# Changes to a minibinder against a DUF2383 domain-containing protein

The target is a DUF2383 domain-containing protein from a Gammaproteobacteria bacterium.

Target sequence: MNKRIETEIKEVSNLIDINNDACEFYKKAEEKVEDQHLRSEFVGLRQLHSNVVTKLQSEIASRNVKPEDIQPSETVAGKANRYFGELMAAITPDTDARFISRLEEAEDRCLHSMEEVVKNQDISSELKTVLMNQYDELKKSHDHMRTLKKIRAA

Starting binder: SSNPNDTPEEREFKRRLAAELSEELDQFYEQTSPFKKRVANGEASEEEIKAMKAETERFKKYAERMIKIIDS

Structure prediction before any mutation:
């Protein structure tokens, strides 16, 4: 039914936006963090989210999508997280710890939005399998950020 | 992202709410930009920083409530 395909396009388009928000936040954090090792880690995590975006775009490209469905656009939640993160990092003594905390929130959003689609949305088994593979990649990124946060807190 | 169970009216309401919040966020970002520069130059007192943190937290809580509605 065309209704399932509409759901698939809508949900994947939203996942593209959420992961691109994470990419854009990582880009800003890379510019601002003071610790060279942490900056290098952020570059790697940004690339992981960029790869997720690319995979999601290729997955829906065959579904007769409009440009605005596949082209990333900033979500209001992503803008809020970035703006509040930048301000708090600028006025808090441990800038790097503040970016880690806000990026962990961005990671949580990416992981949980993917899980929600896989568990709760009416999508094809083929798409579900692809999204479960992307969930595994997002979990690696999420757990890695969690580890960076724990290391810094110690 | 829109809830597939939303009516057209609910979808429009959420879209308008997101646009309004986005503009409020832009205004907040612009209004705090001079303060960030003063902090960077060592020109902001501890009391001013504390007040800004409190204002930021209040706006953040409001934004989080609005986002929860938008994303419901």
């Amino acid at each position: 039914m065309n209704k399932r395909i509409e759901t698939e396009i809508k949900e994947v388009s939203n996942l593209i936006d959420i992961n691109n928000d994470a990419c854009e936040f990582y880009k800003k954090a890379e510019e601002k963090v003071e610790d060279q090792h942490l900056r290098s880690e952020f570059v790697g995590l940004r690339q992981l989210h960029s790869n997720v975006v690319t995979k999601l775009q290729s997955e829906i490209a065959s579904r007769n999508v409009k440009p605005e469905d596949i082209q990333p656009s900033e979500t209001v939640a992503g803008k809020a997280n970035r703006y509040f993160g930048e301000l708090m990092a600028a006025i808090t003594p441990d800038t790097d710890a503040r970016f880690i905390s806000r990026l962990e929130e961005a990671e949580d959003r990416c992981l949980h939005s993917m899980e929600e689609v896989v568990k709760n949305q009416d999508i094809s088994s083929e798409l579900k399998t692809v999204l479960m593979n992307q969930y595994d990649e997002l979990k690696k990124s999420h757990d890695h950020m969690r580890t960076l946060k724990k290391i810094r807190a110690a | 992202s829109s809830n597939p169970n939303d009516t057209p009216e609910e979808r429009e309401f959420k879209r308008r709410l997101a646009a309004e919040l986005s503009e409020e966020l832009d205004q907040f970002y612009e209004q705090t930009s001079p303060f960030k520069k003063r902090v960077a130059n060592g020109e902001a007192s501890e009391e001013e920083i504390k007040a800004m943190k409190a204002e930021t937290e209040r706006f953040k809580k409001y934004a989080e409530r609005m986002i929860k509605i938008i994303d419901s």

All structures and outcomes here are computed, and none comes from experiment.

## S1Y

By the model's reckoning, the S1Y variant binds more weakly than the incumbent, the starting design. Ser1, in the binder's N-terminal loop, rests against target Asn14 and forms a backbone hydrogen bond with it. Tyrosine lies against target Lys10 and Asn14, but that bond disappears, as does the one from binder Ser2 to Lys10. The ring seems a poor trade for these polar contacts.

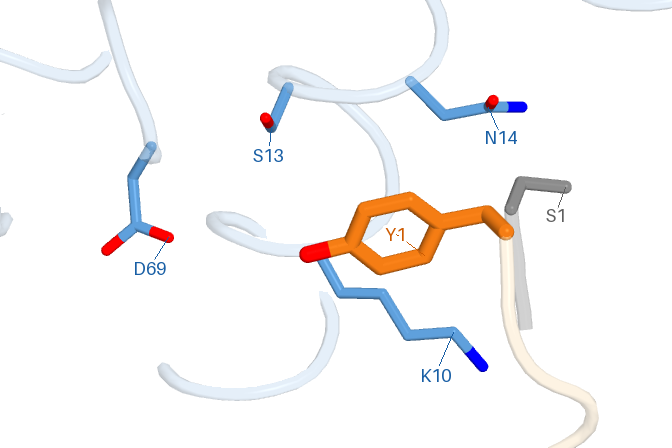
S1Y near target Lys10 and Asn14, with the old side chain gray, the new one orange and target residues blue. Each close-up shows one of several predicted models, with close polar atoms joined by dashes; some don't hold up in repeat predictions, and the text doesn't count them.

## T56L and I67Y

Together, T56L and I67Y are predicted to be strongly unfavorable for binding. On the binder's second helix, Thr56 meets target Phe84, Leu87 and Met88, while Ile67 meets target Ala77. The variant cannot be placed reliably on the target. Either larger side chain might crowd the interface.

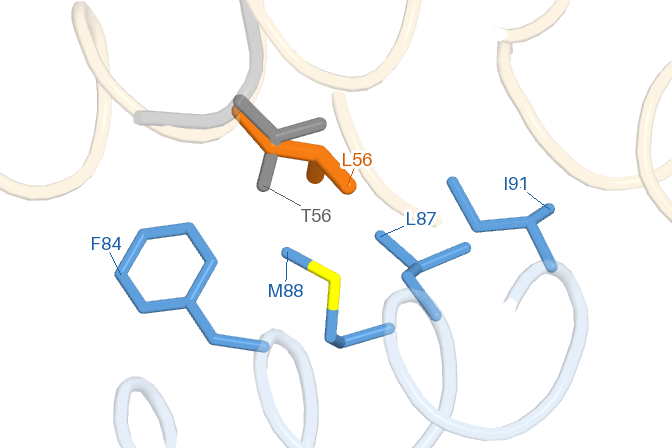
T56L with target Phe84, Leu87 and Met88.

## V39A

With V39A, predicted affinity falls. Val39, on the binder's first helix, covers target Ile91, whereas alanine only grazes target Ala90. Binder Met52 also leaves Ile91, and Ser2 loses its hydrogen bond. New contacts from binder Phe35 to target Leu87 and binder Lys36 to target Glu86, the latter a salt bridge, apparently do not compensate.

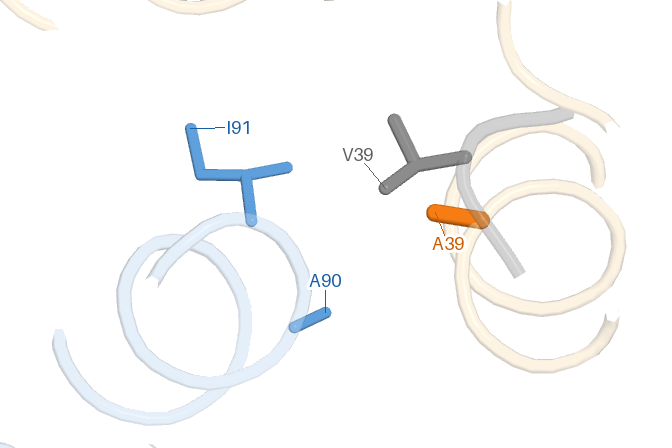
V39A with target Ala90 and Ile91.

## I70A

The model makes the I70A variant a much weaker binder than the incumbent. Ile70, late in the second helix, only brushes target Val76. Alanine has no lasting contact, and binder Met52 loses target Ile91. These small differences hardly explain so large a drop; isoleucine may also support the binder's own fold.

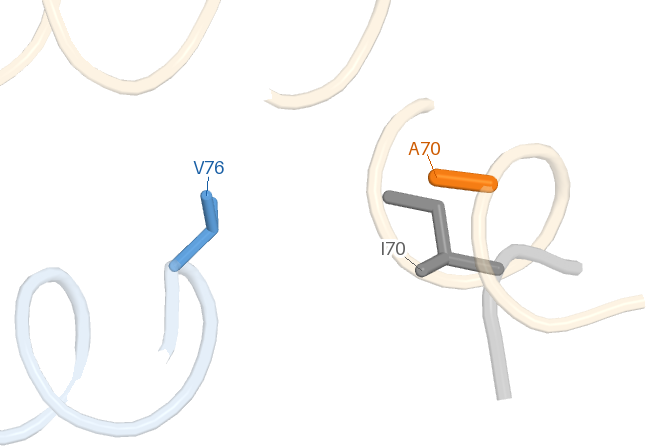
I70A with target Val76.

## V39W

V39W is computed to be unfavorable for binding. Tryptophan sits against target Ile91 just as the binder's valine does, so the contacts offer no explanation. Since alanine also fares worse, a medium-sized hydrophobic side chain may fit best.

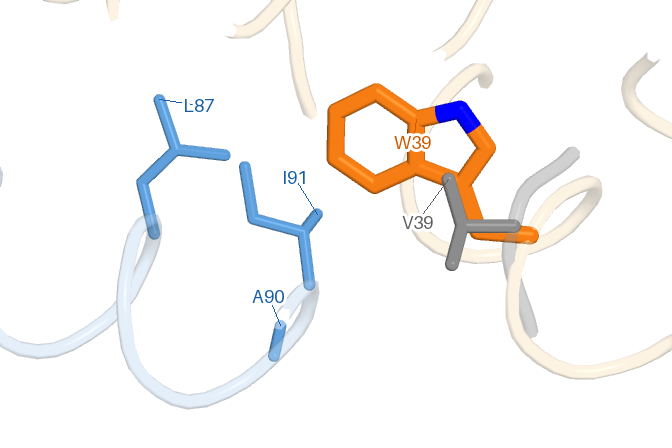
V39W with target Leu87, Ala90 and Ile91.

## S1V

With S1V, modelled affinity falls sharply. Valine touches target Lys10, Ser13 and Asn14 but gives up the backbone hydrogen bond to Asn14, and binder Met52 again loses target Ile91. As with tyrosine, wider contact does not help, perhaps because this polar patch offers little to a hydrophobic group.

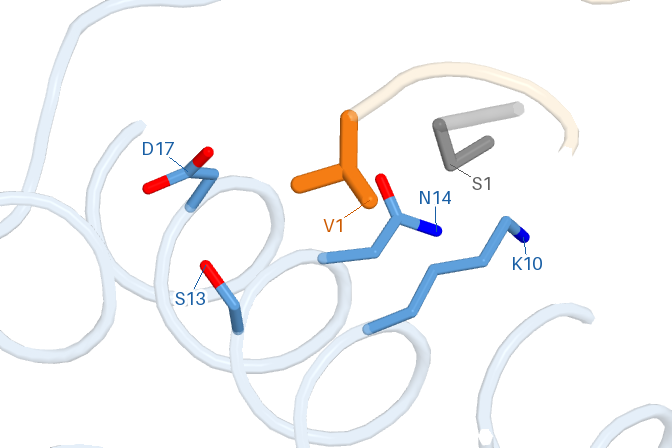
S1V with target Lys10, Ser13 and Asn14.

## S1H and T56V

The variant carrying S1H and T56V is predicted to bind more weakly than the incumbent. Histidine stays against target Asn14 and hydrogen bonds to it, replacing the backbone bond. Valine at binder position 56 keeps target Leu87 and Met88 but loses Phe84. The cost cannot be assigned to either change alone.

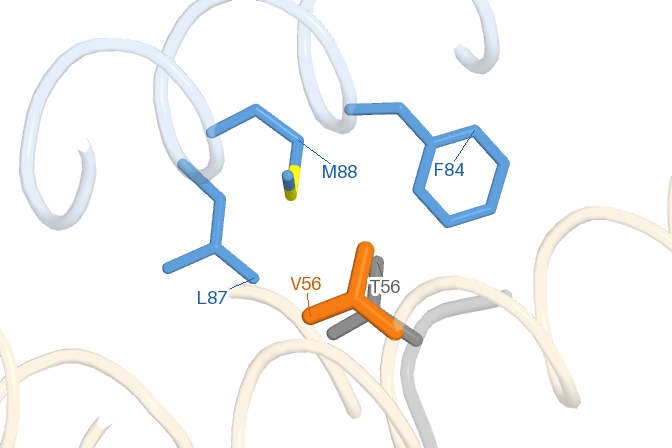
T56V with target Phe84, Leu87 and Met88.

## Y29F

Y29F is favorable for binding in the model. Tyr29, on the binder's first helix, lies against target Tyr83 and Glu86 and hydrogen bonds to the latter. Phenylalanine retains only Tyr83, and binder Phe28 loses target Phe84, so the contacts do not account for the gain. Possibly the hydroxyl costs more to strip of water than its bond repays. This variant becomes the incumbent.

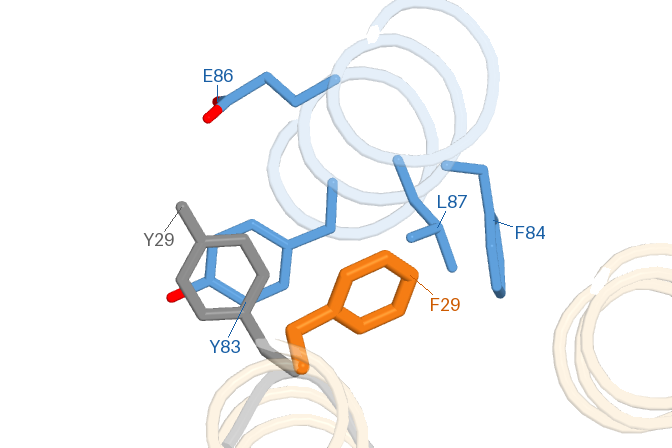
Y29F with target Tyr83, Glu86 and Leu87.

## P4Q and K36S

With P4Q and K36S, computed affinity falls. Pro4, in the binder's loop, has no persistent contact, and glutamine only skims target Thr7, Lys10 and Gln121. On the first helix, Lys36 lies across target Leu87 and Ala90, which serine scarcely reaches. Binder Phe35 loses target Ile91, and binder Thr56 shifts from Leu87 toward target Met88. Losing lysine's long carbon chain is a plausible cause, though it is not isolated.

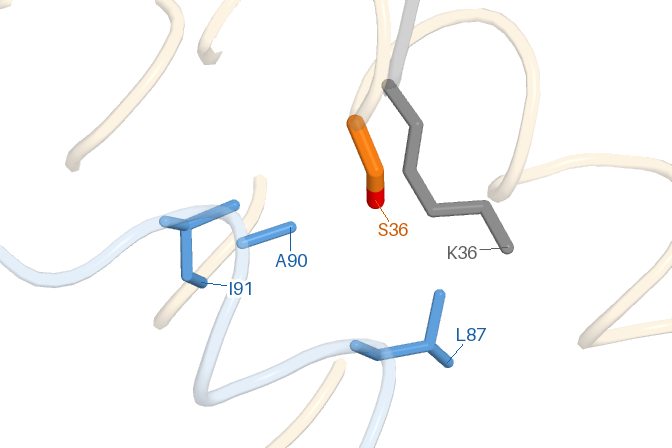
K36S with target Leu87, Ala90 and Ile91.

## S2D

By the model's reckoning, the S2D variant binds far more weakly than the incumbent. Ser2 in the binder's loop hydrogen bonds to target Lys10. Aspartate could in principle form a salt bridge, yet it makes only faint contact. The lost bond may contribute, and an opposite charge nearby does not guarantee pairing.

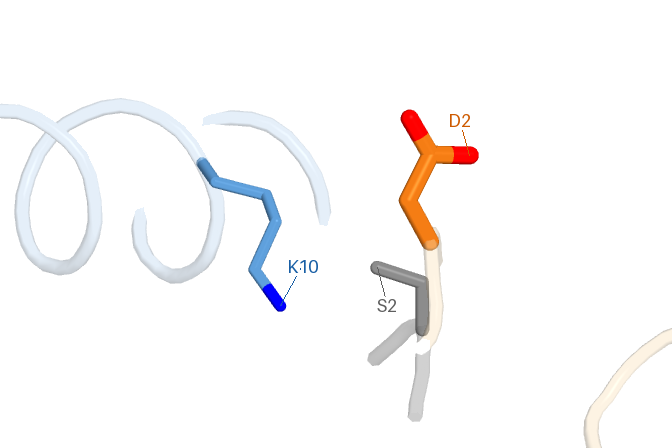
S2D with target Lys10.

## S1Y and D71V

The combination of S1Y and D71V is predicted to be unfavorable for binding. In this incumbent, binder Ser1 only grazes target Asn14, and tyrosine makes fuller contact. Near the end of the second helix, valine loses Asp71's light touch on target Ala77. The result agrees with the earlier S1Y variant but leaves the effect of D71V open.

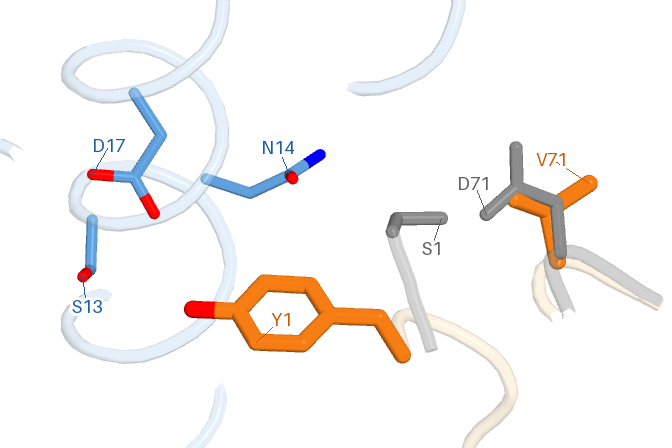
S1Y and D71V, with the old binder laid onto the new pose and target Ser13, Asn14 and Asp17 drawn.

## S1N and I70M

With S1N and I70M, predicted affinity stays about where it was. Asparagine remains loosely associated with target Asn14 and also brushes Glu11. Methionine makes firmer contact with target Val76 than isoleucine does, and binder Thr56 picks up target Met88. Both changes may be tolerated, or their effects may cancel. Neither is kept.

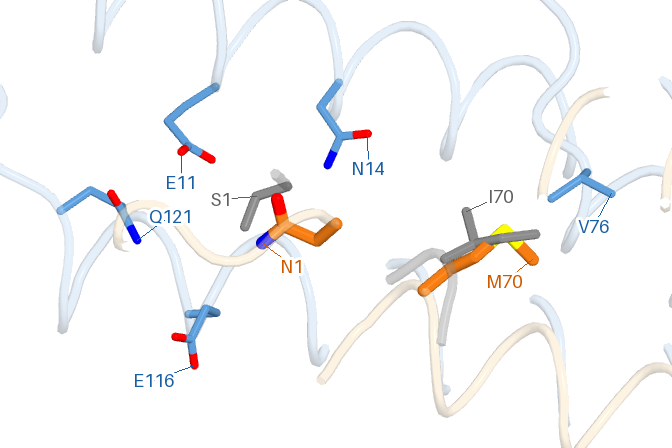
S1N and I70M with target Glu11, Asn14 and Val76.

## K36R

The model rates the K36R variant about as good a binder as the incumbent. Arginine lies over target Leu87 and Ala90 as the binder's lysine does. Both are long and positively charged, which probably makes them interchangeable here. The incumbent stands.

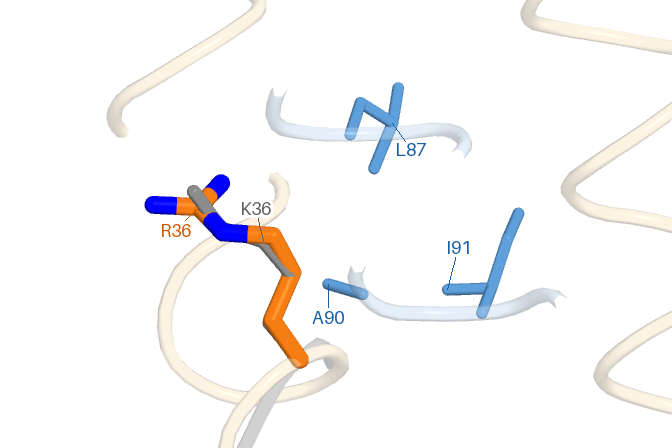
K36R with target Leu87, Ala90 and Ile91.

## M52A and T56V

Together, M52A and T56V are computed to be favorable for binding. On the second helix, alanine keeps just a trace of Met52's contact with target Ile91. Valine meets target Met88, whereas Thr56 in the incumbent meets Phe84 and Leu87. Binder Ser2 gains a backbone hydrogen bond to target Lys10.

Valine has threonine's shape without the hydroxyl, which may suit this hydrophobic patch. However, T56V also appears in a weaker variant alongside S1H, so neither change earns the credit alone. Both carry forward.

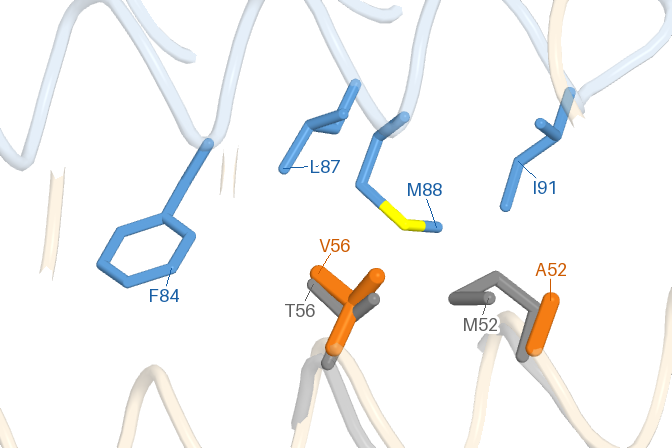
T56V and M52A with target Phe84, Leu87, Met88 and Ile91.

## S22E and F28Y

With S22E and F28Y, modelled affinity drops steeply. On the first helix, glutamate replaces Ser22's hydrogen bond to target Lys79 with a salt bridge, while binder Leu25 loses contact with that lysine. Tyr28 meets target Leu87 just as Phe28 does. Glutamate may disturb the local packing, or the new hydroxyl may be awkwardly buried; the contacts do not settle it.

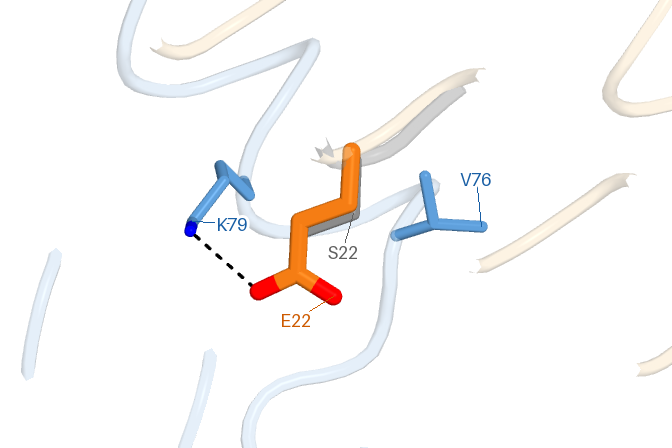
S22E with target Val76 and Lys79.

## N3R and F29G

N3R with F29G is predicted to be highly unfavorable for binding. In the incumbent, loop residue Asn3 lightly touches target Lys10, and Phe29 now spans target Tyr83, Glu86 and Leu87. The variant yields no trustworthy bound arrangement. Glycine removes the ring and tends to destabilize helices, making it the likelier cause, although arginine could also repel Lys10.

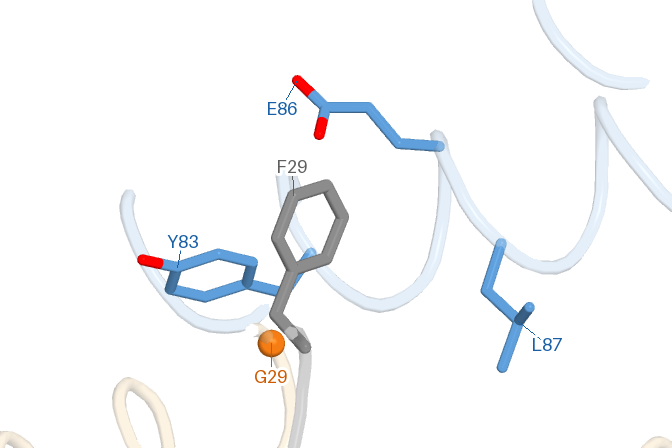
F29G with target Tyr83, Glu86 and Leu87.

## K36R and K60Y

By the model's reckoning, the variant with K36R and K60Y binds more strongly than the incumbent. Arg36 preserves the contacts with target Leu87 and Ala90. On the second helix, Lys60 rests against target Phe84 but puts a positive charge near target Arg102. Tyrosine removes that charge, hydrogen bonds to Arg102 and covers target Ala80 as well as Phe84.

Binder Val56 and Glu57 gain contact with Phe84 as Leu25 and Phe59 lose it. Val56 also reaches Leu87, and Ser2 loses its backbone bond. Because K36R alone is neutral on the previous incumbent, K60Y probably drives the gain. Both changes are kept.

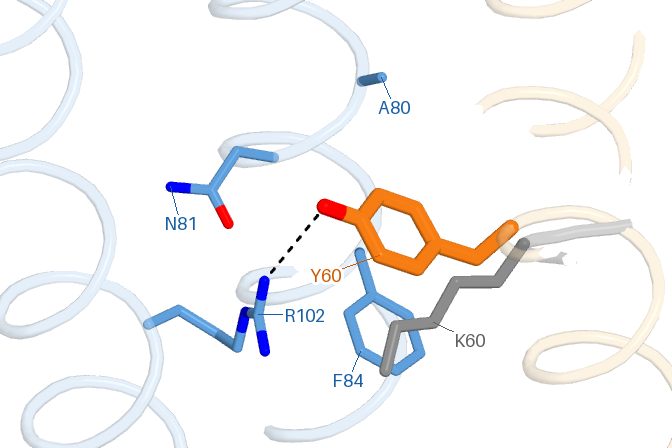
K60Y with target Ala80, Phe84 and Arg102.

## The resulting design

The best design overall carries Y29F, K36R, M52A, T56V and K60Y. It is predicted to bind far better than the starting design, with a confidently modelled interface.

Final binder: SSNPNDTPEEREFKRRLAAELSEELDQFFEQTSPFRKRVANGEASEEEIKAAKAEVERFYKYAERMIKIIDS

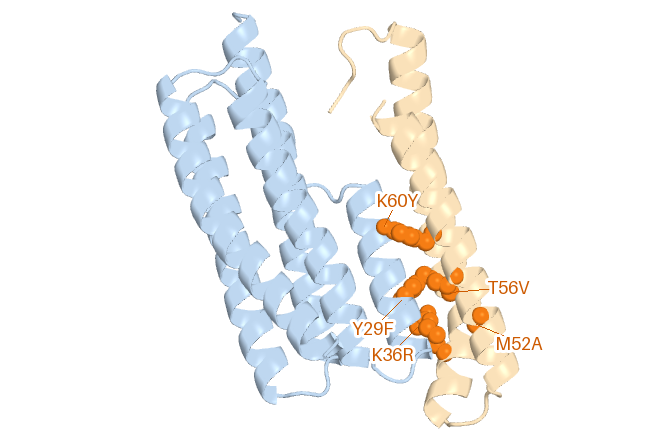
The final complex, with the target pale blue, the binder pale orange and side chains that differ from the start as orange spheres.

## What this target wants

The predictions favor two binder helices covering the largely hydrophobic target surface from Val76 to Ile91. On the first, Leu21, Leu25, Phe28, Phe29, Thr32, Phe35 and Val39 supply the packing. Position 29 prefers phenylalanine to tyrosine, position 39 prefers valine to alanine or tryptophan, and position 36 accepts a long lysine or arginine. Binder Ser22 and Asp26 provide polar partners for target Lys79, and Asp26 also bonds to target Tyr83.

On the second helix, the favored design places Lys53 along target Met88, Ile91 and Thr92, a compact valine at 56 and Glu57 against target Phe84, and Ile67 over target Val76 and Ala77. Alanine suffices at 52 alongside Val56. Position 60 appears to want an uncharged aromatic side chain that can hydrogen bond to target Arg102.

The predictions argue against tyrosine or valine at binder position 1, aspartate at 2 and alanine at 70, even though these positions contribute little direct contact in the final model. Leu56 with Tyr67, Gln4 with Ser36, Glu22 with Tyr28, and Arg3 with Gly29 are disfavored as pairs. An added contact or salt bridge does not by itself mean better predicted binding.